# Substitutions in a minibinder against the ribosomal silencing factor RsfS

A tryptophan sits on a strand of bacterial RsfS, within a site where aromatic and aliphatic side chains are bordered by polar loops. An 89-residue minibinder meets this site mainly with its first two helices and the loop between them. The structures and binding effects described here are a prediction model's presumably sensible estimates, and none has been measured.

Target sequence: MKNVKNTLNSKHMLSTISNLLSEHHAINITTIDVKQTTSFTDFMLICEGTSQRHIEALVDELIKSPLITVRNKSQNKCKDDLWMVVDCLDVVVHIMHKDARHHYQLEKLWEPI

Starting binder sequence: SERQVRHAIELANEFADDGPKNPPPVKYVAETAVDLAAKSGSKELQKAIVRVYQKFVNSPDAYARGIVKASKAKVEKKLGIKLDLKVNQ

Predicted structure:
């Protein structure tokens, strides 16, 4: 919250998050500029984990990184879901199993045709 | 766009009927849907959004119920509506 004034860093934060996720083997990382579609964040990042355990590990890496600001770090951990979200303020990260990603097609909400 | 609105309607209705077990993903889709409904004026999307919040207000999951409490005033303002959600019993 106190760092909201540093508006020039949202692309830097996006790059930091993307690199961390790639380093830990997230698959098909896609970023979408949503500034014109939504009022609550600048970017959506959508990627895949290979299993529930991998998805949870990716979430944990984002939460524990000192380089990434995460809203509500003490969120509940659900063991039975193939789609988790990490709110990094200017970037909202969606980590999904491939089946959930193909089913929900979240990109259609934010990408113009 | 009309395609974005149509997809938001489909997702919101699916979430109201049967959705992911984890409430945080639904929060961000619902917030996007509210912004799309406000821009488009779509009454169909507005109705689907209300169904999602109606499901969450009665959820056994306290986080889901908290999403409704935290969002109610903002949604009412953005959509120009009153959310008169029926709480169980």

Each design makes one substitution in the template, meaning the best binder so far, and is compared with it.

## Tyr28 to Phe

Tyr28, on the binder's second helix, lies against target Phe40, Val85, Asp87 and Val92 and hydrogen bonds to Asp87. For the Phe variant, predicted affinity holds steady, and the template stays. The ring keeps the same neighbours without the hydrogen bond, suggesting that the hydroxyl is dispensable.

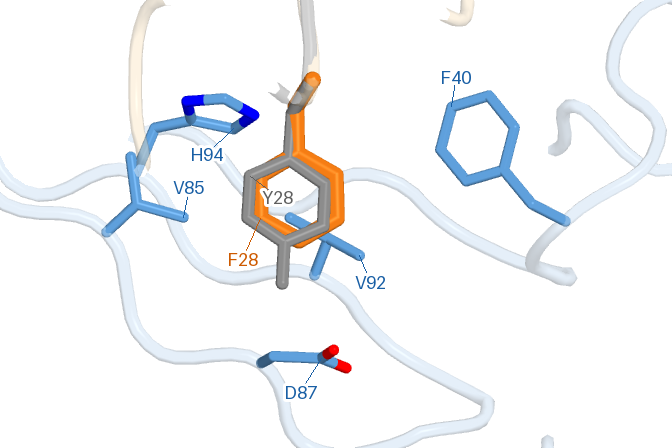
Tyr28 to Phe beside target Phe40, Val85, Asp87 and Val92, with the old side chain gray, the new one orange and target residues blue. Only one of the repeated predictions is pictured each time, with dashes for its possible hydrogen bonds; a bond that most other predictions lack is treated as absent in the text.

## His7 to Tyr

His7, on the binder's first helix, hydrogen bonds to the backbone of target Tyr104 and Gln105 and rests against Lys108 and Leu109. Tyrosine is predicted to do little to binding and is not adopted. It keeps the packing and the bond to Tyr104, which may be enough without the bond to Gln105.

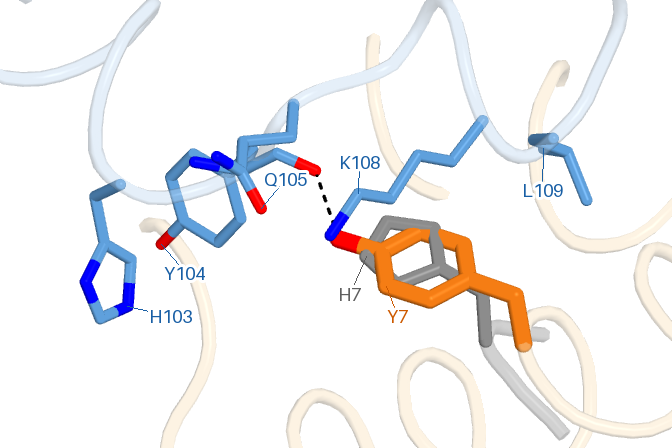
His7 to Tyr near target Tyr104, Gln105, Lys108 and Leu109.

## Leu11 to Ile

Binder Leu11, a turn further along, touches target Tyr104 and Leu109. Next to the template, the Ile variant is expected to bind about equally well, so leucine remains. Isoleucine reaches only Leu109, but an aliphatic side chain of the same size apparently suffices.

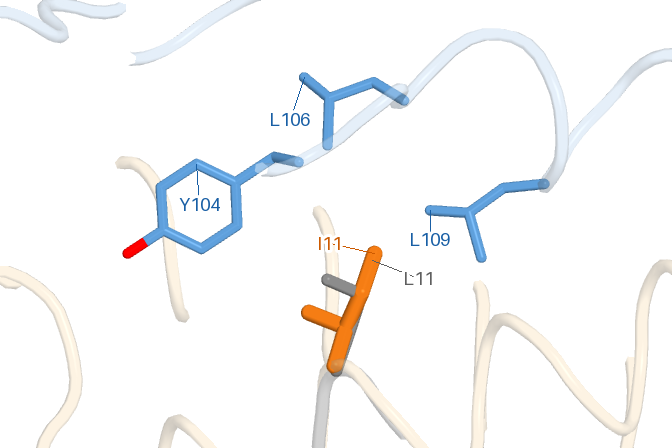
Leu11 to Ile near target Tyr104, Leu106 and Leu109.

## Gln4 to Arg

Gln4, early in the binder's first helix, touches target Leu109 and hydrogen bonds to its backbone. With arginine, predicted affinity improves, and this design becomes the template. Arg4 gives up that bond but lies against both Leu109 and Trp110, while binder Thr32 trades a hydrogen bond to Trp110 for contact with Leu109. The longer side chain probably covers these hydrophobic residues better.

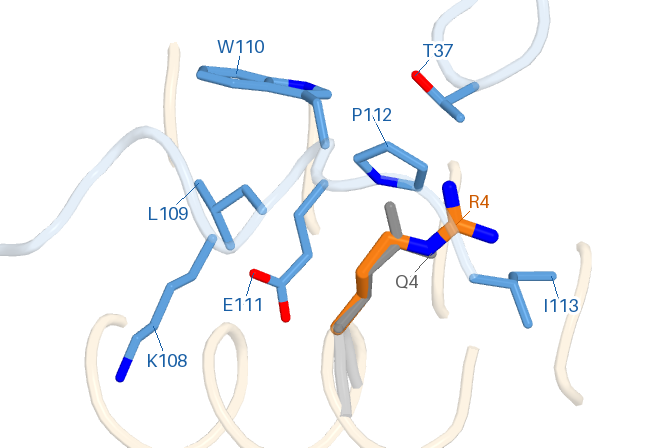
Gln4 to Arg beside target Leu109, Trp110 and Glu111.

## Glu14 to Phe

Glu14, on the binder's first helix, touches and hydrogen bonds to target His103. Phenylalanine is predicted to reduce binding greatly and is discarded. Its ring meets His103 and Tyr104 but cannot accept a hydrogen bond as the carboxylate does, which is the likely cost. Binder Lys27 also comes near the like-charged target Arg71.

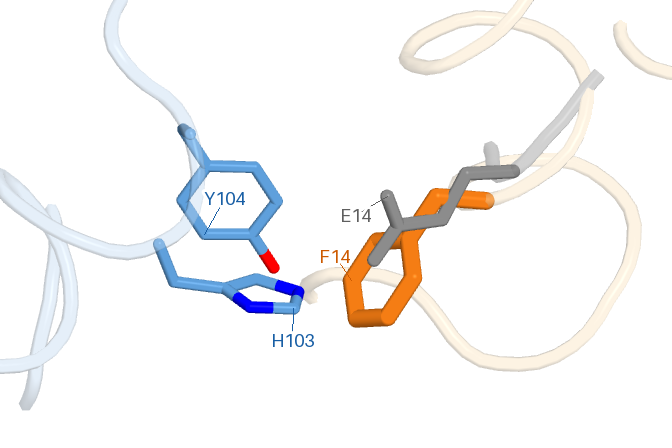
Glu14 to Phe beside target His103 and Tyr104.

## Pro24 to Glu

Pro24, near the start of the binder's second helix, only grazes target Gln75 and Val85. The Glu variant is expected to bind better and takes over as the template. Glu24 settles against Val85, and binder Thr32 regains its bond to Trp110. A longer, flexible side chain may reach surface that the proline ring cannot.

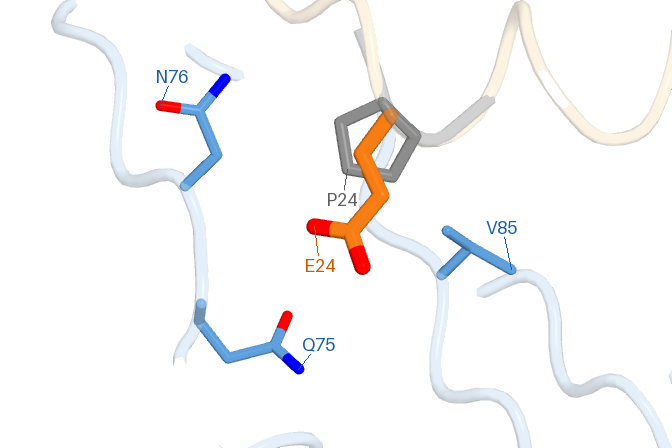
Pro24 to Glu near target Gln75, Asn76 and Val85.

## Glu14 to Val

Binder Glu14 still hydrogen bonds to target His103. With valine, predicted affinity declines, and the template is unchanged. Val14 touches Tyr104 but leaves His103, and new hydrogen bonds elsewhere do not compensate. As with phenylalanine, nonpolar contact seems a poor exchange for the bond to histidine.

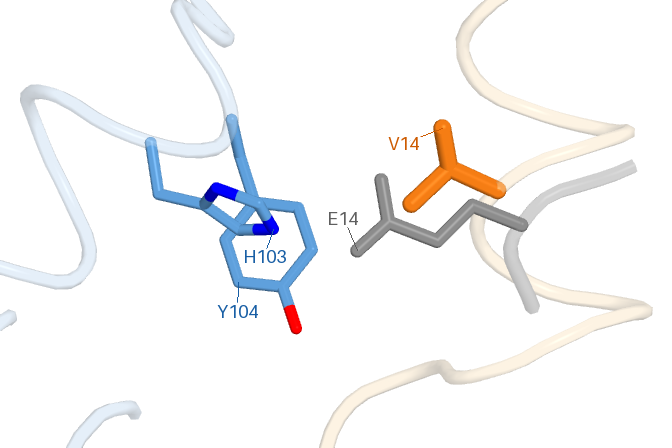
Glu14 to Val beside target His103 and Tyr104.

## Arg3 to Ile

Arg3, at the beginning of the binder's first helix, just brushes target Ile113. Isoleucine has little predicted effect on binding and is not retained. It makes no lasting contact with the target, so this peripheral position probably contributes little.

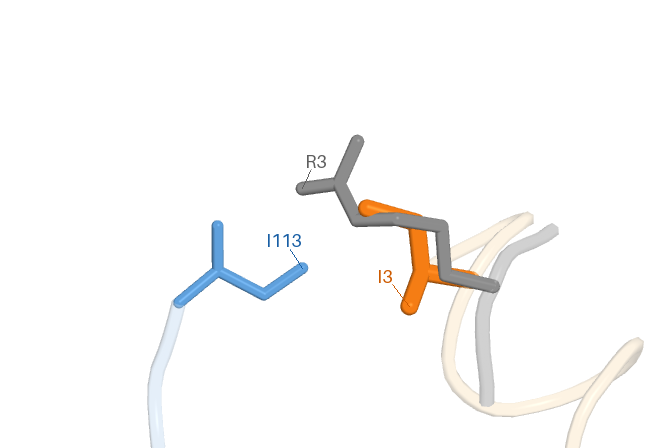
Arg3 to Ile near target Ile113.

## Glu31 to Met

Glu31, on the binder's second helix, lies against target Phe40. The Met variant is expected to bind better than the template and replaces it. Met31 meets the same ring, and its nonpolar side chain plausibly suits an aromatic surface better than a carboxylate does. Binder Glu24 also gains a hydrogen bond to target Asn72, although binder Thr32 and Lys39 lose theirs.

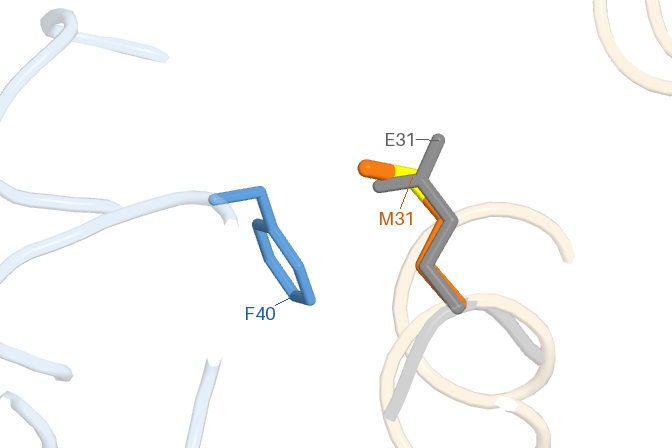
Glu31 to Met beside target Phe40.

## His7 to Leu

Binder His7 bonds to the backbone of target Tyr104 and Gln105 and touches Gln105, Lys108 and Leu109. For the Leu variant, computed affinity declines, so histidine stays. Leucine keeps contact with Lys108 and Leu109 but loses the backbone bonds. Since tyrosine preserves the bond to Tyr104 and is tolerated, a hydrogen bond donor appears to matter here.

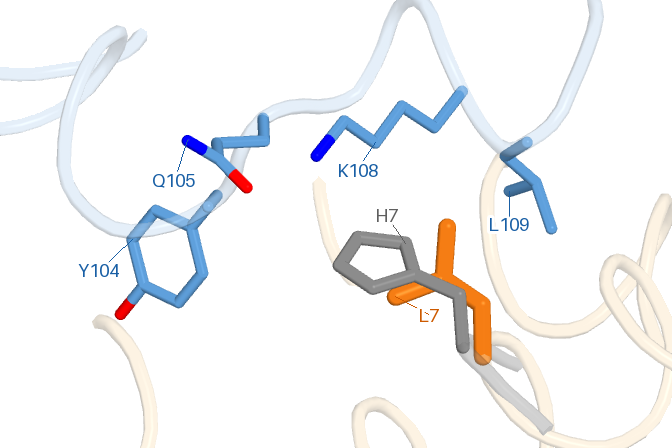
His7 to Leu near target Tyr104, Gln105, Lys108 and Leu109.

## Asn22 to Asp

Asn22, in the binder's connecting loop, touches target Cys78 and Asp81 and hydrogen bonds to the latter. Aspartate is predicted to leave binding much as it is and is not carried forward. Asp22 bonds to Asp81 through its own backbone, while binder Pro20 and Lys21 gain contacts with that residue. The loop may adjust enough to accommodate the added negative charge.

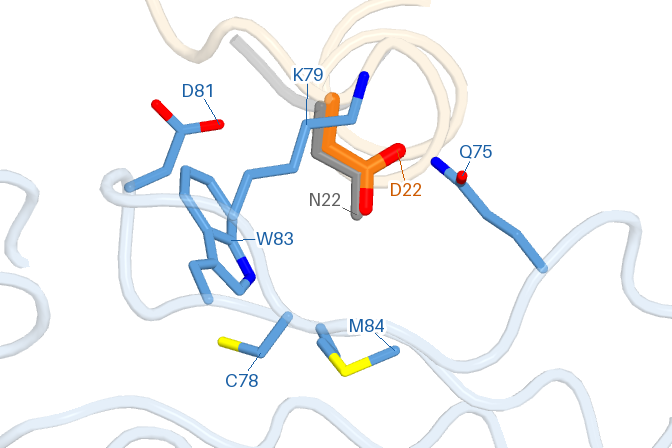
Asn22 to Asp near target Cys78, Asp81 and Trp83.

## Arg4 to Lys

In the current template, binder Arg4 touches target Leu109 and hydrogen bonds to the backbone of Glu111. The Lys variant is expected to bind about equally well, and arginine is kept. Lys4 preserves both interactions and also meets Trp110 and the rest of Glu111. Either long, basic side chain seems able to fill this role.

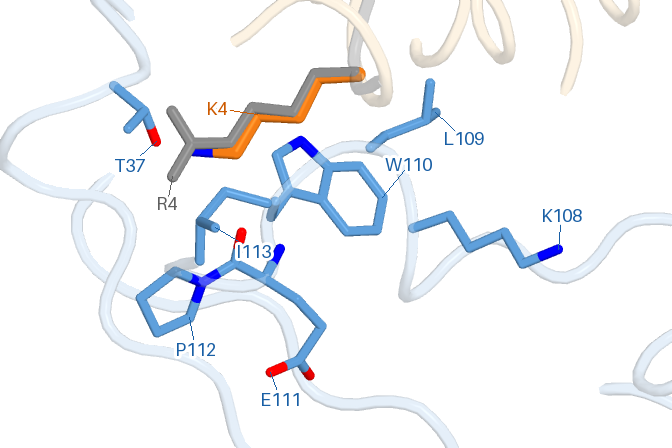
Arg4 to Lys beside target Leu109, Trp110 and Glu111.

## Phe15 to Glu

Phe15, on the binder's first helix, rests against target Trp83 and Tyr104. With glutamate, predicted affinity falls sharply, and the template stands. Glu15 finds no stable partner on the target. The likely cause is the loss of aromatic packing, with a charge now placed beside a hydrophobic patch.

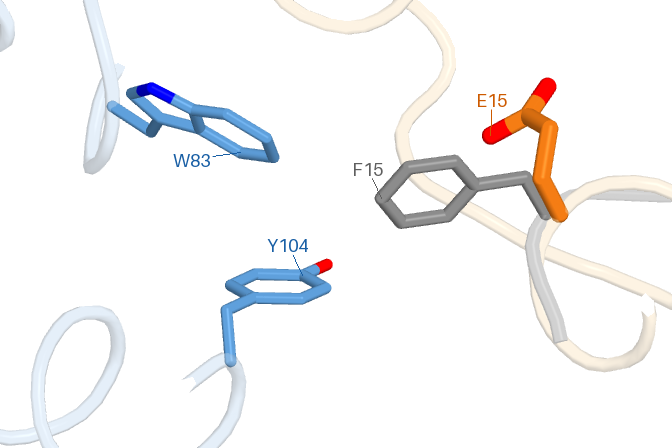
Phe15 to Glu near target Trp83 and Tyr104.

## Ala8 to Tyr

Ala8, also on the binder's first helix, makes only faint contact with target Leu109. Tyrosine is predicted to reduce binding greatly and is set aside. It touches Leu109 and hydrogen bonds to that residue's backbone and to Trp110. However, binder Arg4 and Thr32 lose contact with Leu109, and His7 loses its bond to target Gln105, suggesting that the ring crowds out its neighbours.

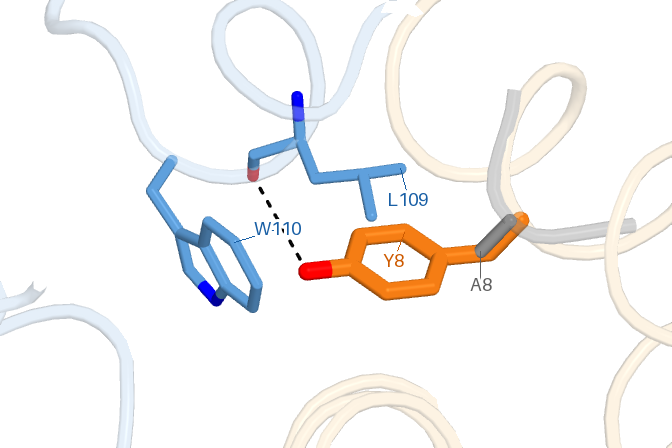
Ala8 to Tyr beside target Leu109 and Trp110.

## Leu11 to Phe

Binder Leu11 still touches target Tyr104 and Leu109. Next to the template, the Phe variant is expected to bind far worse, and it is dropped. The ring additionally reaches Trp83 and Leu106, but binder His7 loses its bond to Tyr104 and Thr32 leaves Leu109. Given that isoleucine is tolerated, excess bulk is the probable cause.

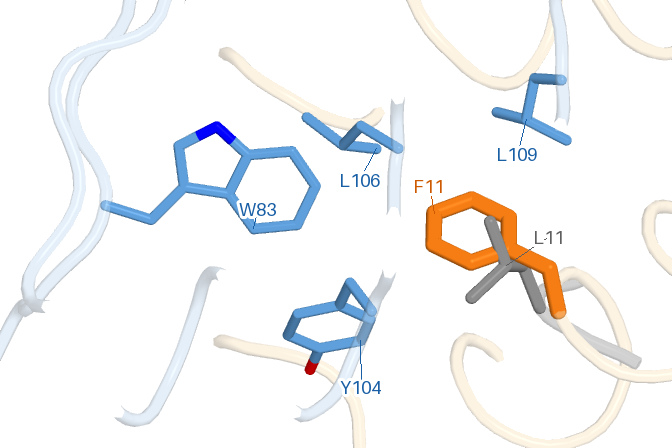
Leu11 to Phe among target Trp83, Tyr104, Leu106 and Leu109.

## His7 to Lys

Binder His7 retains its bonds to the backbone of target Tyr104 and Gln105. For the Lys variant, predicted affinity holds steady, and the template is kept. Lysine bonds to the Tyr104 backbone and touches Gln105, Lys108 and Leu109. Histidine, tyrosine and lysine all supply this bond whereas leucine cannot, which supports the inference that a donor is needed.

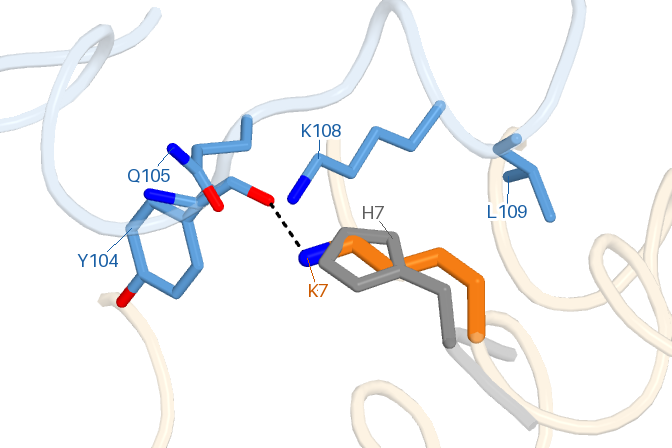
His7 to Lys near target Tyr104, Gln105, Lys108 and Leu109.

## Gln4 to Arg, Pro24 to Glu and Glu31 to Met together

The best design carries these three substitutions. It is predicted to bind far better than the starting binder, and its interface is modelled with confidence.

Final binder sequence: SERRVRHAIELANEFADDGPKNPEPVKYVAMTAVDLAAKSGSKELQKAIVRVYQKFVNSPDAYARGIVKASKAKVEKKLGIKLDLKVNQ

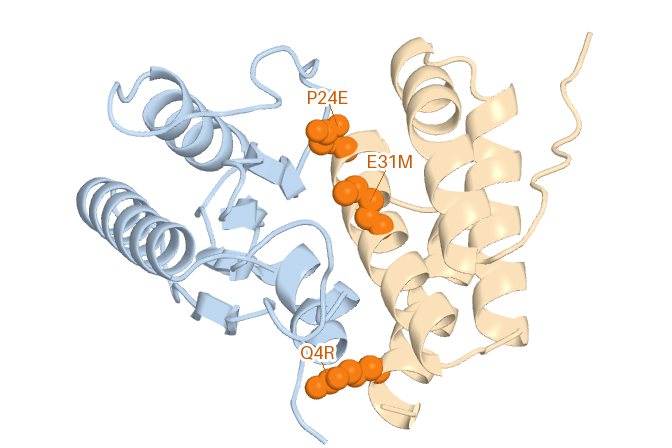
The final complex, with the target pale blue, the binder pale orange and the side chains that differ from the start shown as orange spheres.

The predictions favor a closely fitted hydrophobic centre over target Trp83, Tyr104 and Leu109, with an aromatic residue at binder position 15, a medium aliphatic one at 11 and a small one at 8. Beside it, they favor a hydrogen bond donor at position 7 for the Tyr104 backbone and glutamate at 14 for target His103. Position 4 is best served by a long, basic side chain reaching target Leu109 and Glu111.

On the binder's second helix, the predictions favor methionine at 31 against target Phe40 and glutamate at 24 near Asn72 and Gln75, while either tyrosine or phenylalanine serves at 28. Binder positions 3 and 22 tolerate the substitutions tried. The changes to avoid are bulky rings at 8 and 11, a negative charge at 15 and nonpolar side chains at 7 and 14, since even those that add contacts are predicted to weaken binding.